The target is a Chitinophagaceae protein containing an RNA polymerase sigma-70 region 4 domain, and the sequence considered here may represent only that domain. Its binding site is a strongly basic patch, mostly helical, with an adjoining loop.

Target sequence: MQEIVPTRIVIYAKDISNITGKKERTARKIIAQIRRRYNKKPGDLITIYEFCEHTGISEERVRQFLTR

Starting design, a 91-residue minibinder: SKKLKKKKLLKKLTELEILATEVIRENADDEETVAVARRLRGIFTRLRELVESGDYSEEEFDQYLDEAMDLALDYDFEEIEDAIEEVDKIQ

Predicted structure:
């Protein structure tokens, strides 16, 4: 039996808080910084790629953490 | 220590009040920005009063910091954003 698992694209404040161990307030700051870096509009979703580029955390490690 | 933590918090909250005042001064012709910066300054003044008195809960303190951070993020007050994070590191 083969299971197809959709590739996750989006990361949220609660994910960032869980990954980094920081408060959600700090996670919201990180999201805002990412929005500014990539010229995104208020409310725009943040991708795992953008998060990894901004923080320097390995995309592979982030995806493994999020699929646990 | 408790006394050192209080001293550090008061110093950082004073810095935040100053930063909010600078935003007001620098944006005097922008009513929306001034209103937000005045609300921020009011929050930081209230937090400093709470720290000075010692009569507050972590929940009450945290709610003020959440409001302040959301306002600062909405208006891109980056120095205020960073200083709020420094308050989080103290407590």
């Amino acid at each position: 039996m083969q299971e197809i698992v959709p590739t996750r694209i989006v990361i949220y404040a609660k994910d960032i808080s869980n990954i980094t161990g920081k408060k959600e307030r700090t996670a919201r700051k990180i999201i805002a910084q990412i929005r500014r870096r990539y010229n995104k509009k208020p409310g725009d979703l943040i991708t795992i790629y953008e998060f990894c580029e901004h923080t320097g955390i390995s995309e592979e490690r982030v995806r493994q953490f999020l699929t646990r | 220590s408790k006394k050192l933590k209080k001293k550090k918090l008061l110093k950082k909250l004073t810095e935040l009040e100053i930063l909010a005042t600078e935003v007001i001064r620098e944006n005097a012709d922008d009513e929306e920005t001034v209103a937000v910066a005045r609300r921020l300054r009011g929050i930081f003044t209230r937090l400093r009063e709470l720290v000075e008195s010692g009569d507050y809960s972590e929940e009450e303190f945290d709610q003020y910091l959440d409001e302040a951070m959301d306002l600062a993020l909405d208006y891109d007050f980056e120095e205020i954003e960073d200083a709020i994070e420094e308050v989080d590191k103290i407590q």

All structures and outcomes described here are model predictions rather than experimental results. On the target, R25, T26, R28, K29, A32, Q33 and R36 form the helical part of the site, and K22 and K23 lie in the loop. The binder faces them with helices 3 and 4 and the loop between. Each trial makes a mutation in the incumbent, the best design so far, and compares the variant with it.

In the first trial, with L65→D, the binder is expected to bind far less tightly. L65, on binder helix 3, rests against target R25, whereas the aspartate variant cannot be placed on the target with confidence. An acid might seem a natural partner for arginine, but arginine also offers a hydrocarbon stem and a flat face, which leucine probably covers better.

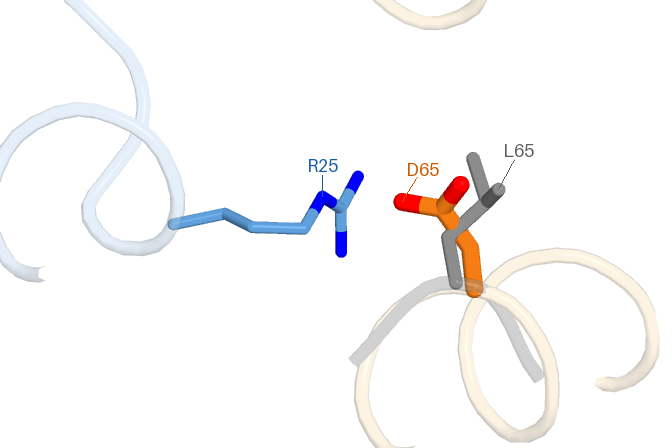
L65→D beside target R25, with the variant laid onto the incumbent's pose, the old side chain gray, the new one orange and the target residue blue. Dashes in these pictures mark polar contacts in a single prediction; the text follows the consensus of the predictions, so the two can differ.

When E52→S is introduced into the incumbent, predicted binding is left essentially unchanged. Position 52 lies on binder helix 2, where neither side chain makes a lasting contact with the target. Binder E81 gains packing against target K29 without evident benefit, and the starting design stays.

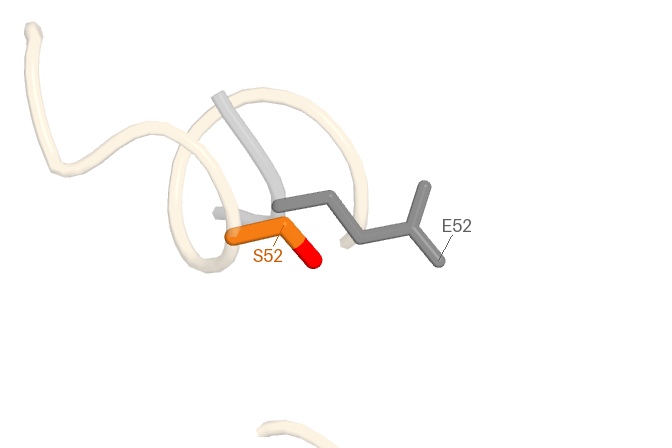
E52→S, with no target residue near enough to be drawn.

With L65→H, the modelled hold of the binder on the target loosens greatly. Leucine's contact with target R25 gives way to a complex with no reliable arrangement. Histidine is of comparable size but flatter and more polar, which suggests that bulk alone is insufficient here.

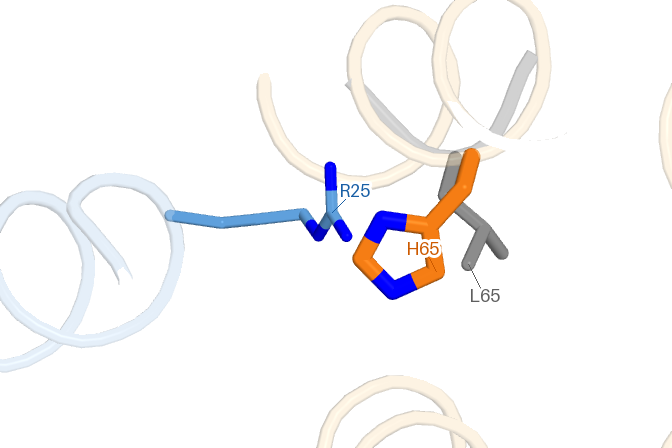
L65→H laid onto the incumbent's pose, beside target R25.

The L65→K variant's predicted affinity, compared with that of the incumbent, is much lower. No dependable binding mode emerges, so the lysine's contacts are unknown. It would replace leucine's branched, nonpolar surface with a flexible chain and put a positive charge beside target R25, either of which could be unfavorable.

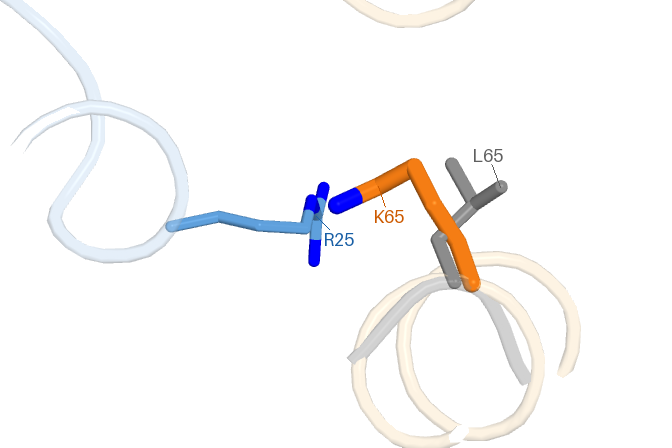
L65→K superimposed on the incumbent's pose, with target R25.

Benchmarked against the incumbent, the L73→G variant ranks lower for predicted binding. L73, on binder helix 3, lies against target R28 and K29, whereas glycine only grazes A32 and R36. Binder D74, D76 and E81 gain packing against target P42, R36 and K29 respectively, while binder D88 loses its salt bridge to K23. The gains apparently cannot replace a nonpolar side chain, and glycine may also destabilize the helix.

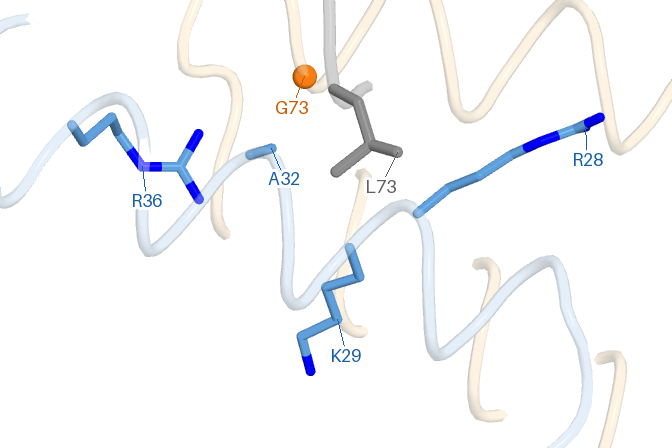
L73→G among target R28, K29, A32 and R36.

With D62→E, the binder is expected to bind about as tightly as before. D62, on helix 3, engages target R25 through a salt bridge and a backbone hydrogen bond. Glutamate keeps only the bridge, and binder E81 gains packing against target K29. Either acid seems adequate, and D62 is retained.

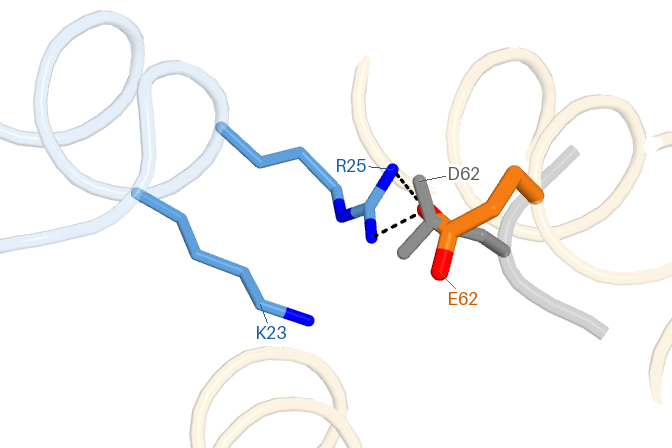
D62→E near target K23 and R25.

When D76→W is introduced, computed binding remains much the same. This binder loop position exchanges a salt bridge with target R36 for packing against it. R36 also gains a backbone hydrogen bond with binder L73 and loses its packing with binder E78. These changes may roughly cancel, and the mutation is not kept.

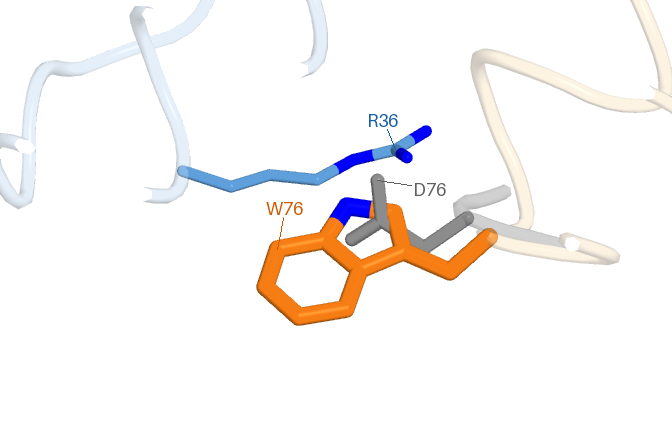
D76→W beside target R36.

With L65→R, the binder's predicted hold loosens sharply. The variant finds no convincing placement on the target. Where leucine offers target R25 a nonpolar surface, arginine would present a long side chain of like charge, plausibly adding repulsion to the loss of packing.

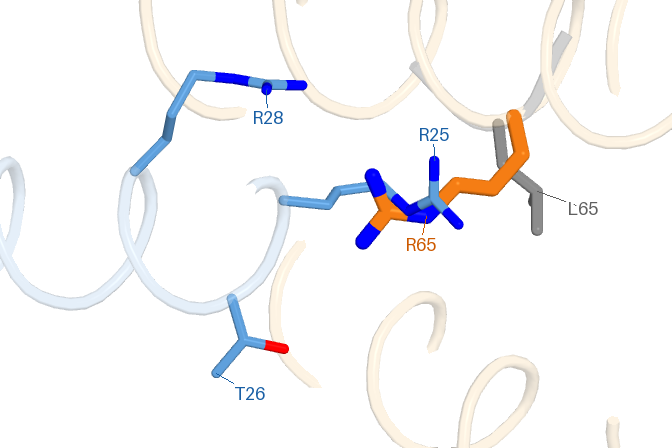
L65→R laid onto the incumbent's pose, with target R25, T26 and R28.

The D76→S variant's computed affinity is higher than the incumbent's. The loop's salt bridge to target R36 becomes a hydrogen bond, binder L73 gains a backbone hydrogen bond to R36, and binder E78 stops packing against it. Tryptophan produces the same neighboring changes without benefit, so they do not by themselves explain the gain. A small, neutral residue may simply suit this loop. The variant becomes the incumbent.

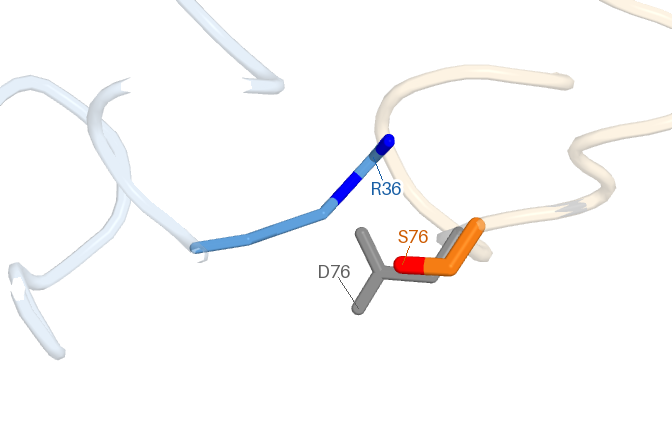
D76→S beside target R36.

Set against this new incumbent, the E85→D variant ranks about equally for predicted binding. E85, on binder helix 4, touches target T26 and forms a salt bridge with K29. Aspartate keeps the bridge, packs against K29 and hydrogen-bonds to T26. Elsewhere, target K23 gains a bridge to binder D62 but loses packing with D88, and binder L73 and S76 lose their hydrogen bonds to target R36. The exchange appears even, and E85 stays.

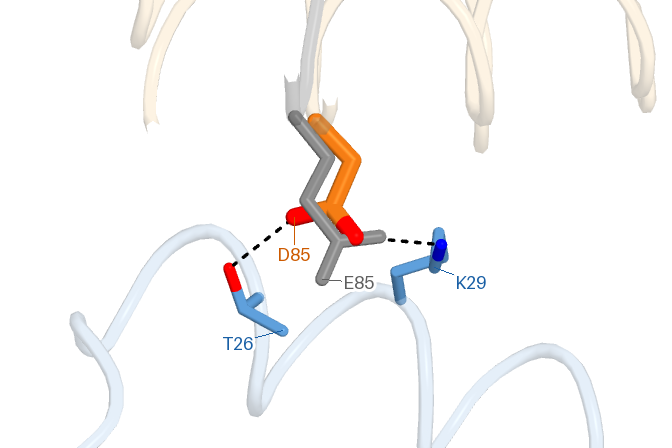
E85→D with target T26 and K29.

With D66→L, the binder is expected to bind much more weakly. D66, on helix 3, forms salt bridges with target R25 and R28, and the leucine variant has no trustworthy pose. Although leucine suits neighboring position 65, this position seems to need a partner for the arginines' charged tips.

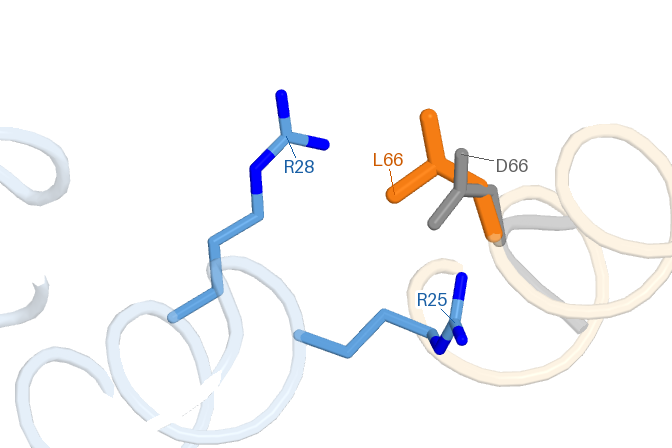
D66→L with target R25 and R28.

When D88→P is introduced, predicted binding is greatly weakened. D88, on binder helix 4, lies against target K23 and pairs with the charges of K23 and R25, whereas proline makes no persistent contact. Binder D62 picks up a bridge to K23, and binder E85 trades its bridge to target K29 for packing there and a hydrogen bond to T26. Both the lost charge and proline's tendency to disrupt helices may contribute.

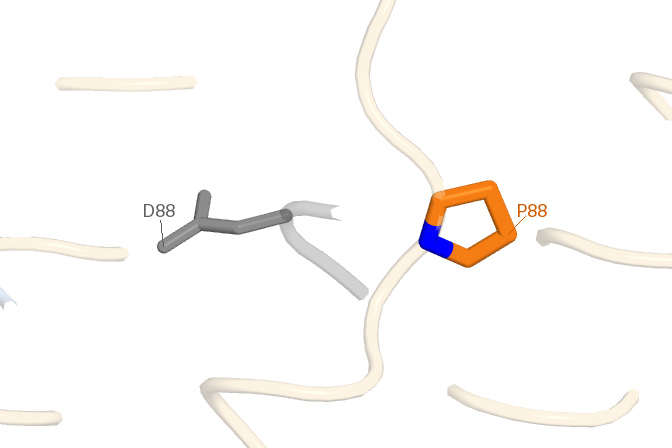
D88→P with the old binder laid onto the new pose and no target residue close enough to be drawn.

With E85→Y, the modelled hold on the target is essentially unchanged. Tyrosine gives up the salt bridge to target K29, but lies against T26 and K29 and hydrogen-bonds to K22. Binder E78 and D88 gain packing against target R36 and R25 respectively, while binder L73 and S76 lose their hydrogen bonds to R36. Other contacts can apparently substitute for charge at position 85, and the incumbent stands.

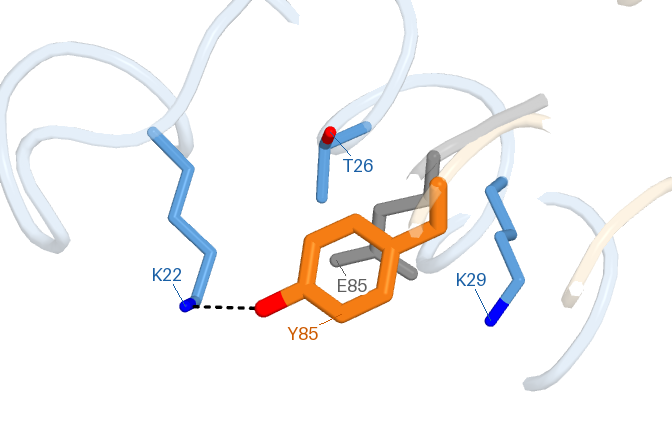
E85→Y with target K22, T26 and K29.

The L65→Y variant's predicted affinity falls far below that of the incumbent. Leucine's packing against target R25 is replaced by no well-defined complex. Aromatic rings often stack well on arginine, so the result suggests that this position requires a compact aliphatic shape that tyrosine cannot supply.

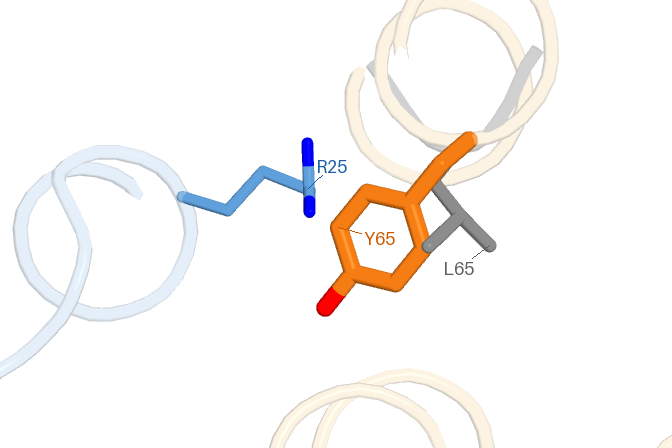
L65→Y superimposed on the incumbent's pose, beside target R25.

Benchmarked against the incumbent, the L73→I variant ranks higher for computed binding. Like leucine in this background, isoleucine packs against target R28, K29 and A32 and makes a backbone hydrogen bond to R36. Binder S76 loses its hydrogen bond to R36, which therefore seems dispensable. The contacts do not explain the improvement, although isoleucine's different branching may fit the same surface more closely. I73 is carried forward with S76.

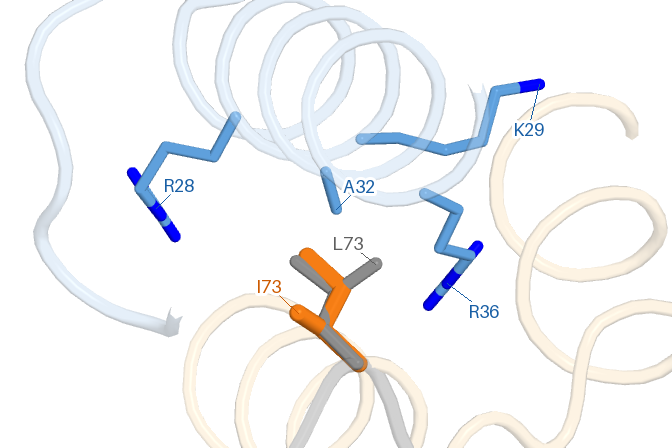
L73→I among target R28, K29, A32 and R36.

With K89→E, the binder is expected to bind more tightly. K89, on helix 4, has no stable partner on the target, while glutamate forms a salt bridge with K22 in the target's loop. The reversal probably helps by adding this pair and by removing a positive charge near a basic surface. E89 joins the incumbent.

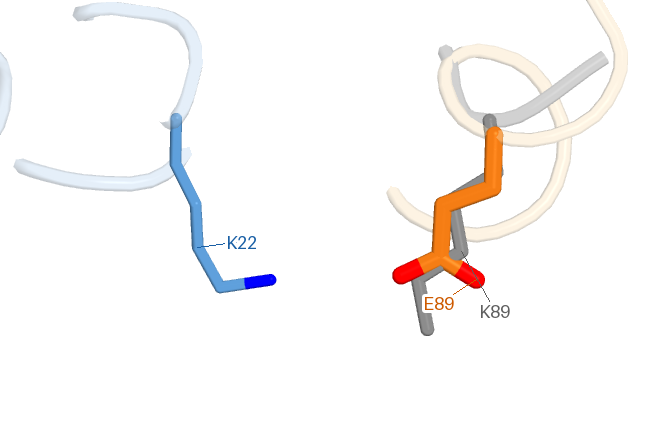
K89→E beside target K22.

When I73→L is introduced, predicted binding is weakened. The restored leucine still meets target R28 and K29, but lacks isoleucine's contact with A32 and the backbone hydrogen bond to R36. Binder E78 also ceases to pack against R36. The preference for isoleucine thus persists alongside E89, consistent with a better fit, and I73 stays.

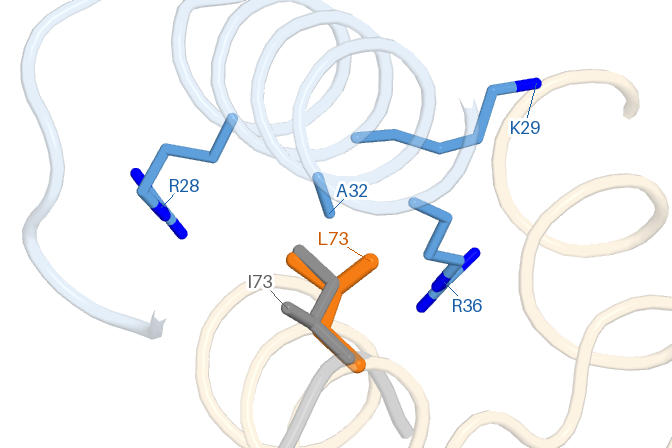
I73→L among target R28, K29, A32 and R36.

With D66→S, the computed hold of the binder loosens. Salt bridges to target R25 and R28 are reduced to a hydrogen bond with R25. The penalty is smaller than leucine's in the earlier background, suggesting that a polar group preserves part of the aspartate's role.

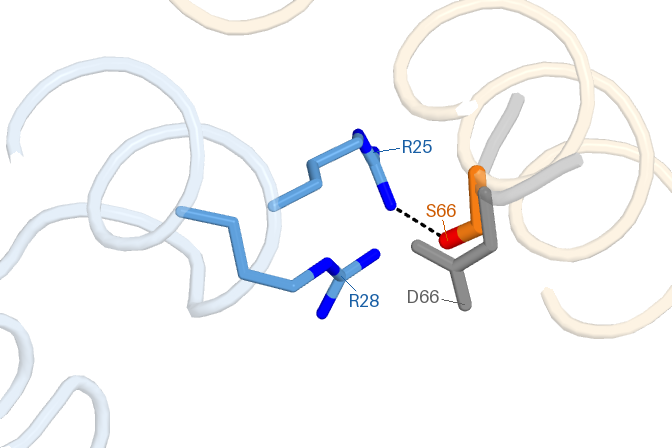
D66→S with target R25 and R28.

The D66→P variant's predicted affinity is far lower than the incumbent's. Proline only brushes target R25 and R28, which aspartate holds through salt bridges. Like leucine, it offers them neither a charge nor a side-chain hydrogen bond, and it may also distort binder helix 3. D66 is retained.

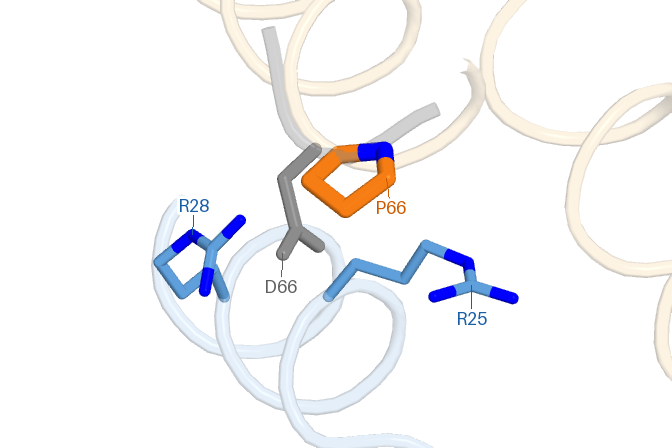
D66→P with target R25 and R28.

The best design of the series carries L73→I + D76→S + K89→E. It ranks far above the start for predicted binding, and its interface is modelled with confidence.

Final sequence: SKKLKKKKLLKKLTELEILATEVIRENADDEETVAVARRLRGIFTRLRELVESGDYSEEEFDQYLDEAMDLAIDYSFEEIEDAIEEVDEIQ

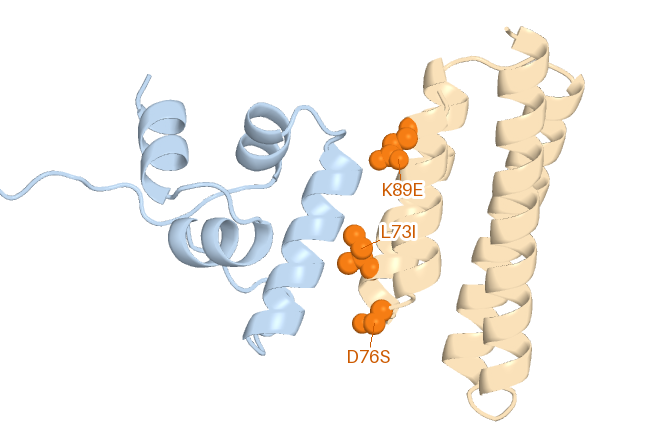
The final complex, with the target pale blue, the binder pale orange and the side chains that differ from the start as orange spheres.

Against this target, the predictions favor an acidic face on binder helices 3 and 4, combined with nonpolar side chains that lie along the target's arginines and lysines. Binder L65 packs against target R25, M69 against R25 and K29, and I73 against R28, K29 and A32. Leucine is strongly preferred at 65 over every charged or aromatic replacement tried, although other aliphatic residues remain untested, as does any change to M69. At 73, isoleucine is favored over leucine, and leucine over glycine.

Among the binder's acids, the predictions favor D66 for target R25 and R28, D88 for the surface around K23 and R25, and E89 for K22, although D88 is compared only with proline. Binder D70 also pairs with target R28, D82 with K29, and E78 and E81 with R36, but their individual importance is untested. Position 62 accepts either acid, position 85 accepts either acid or tyrosine, and loop position 76 does best with serine despite having no steady contact in the final complex. The changes to avoid, on these predictions, are charged or aromatic residues at 65, loss of the carboxylate at 66, glycine at 73, proline at the helical positions 66 and 88, and a return to lysine at 89.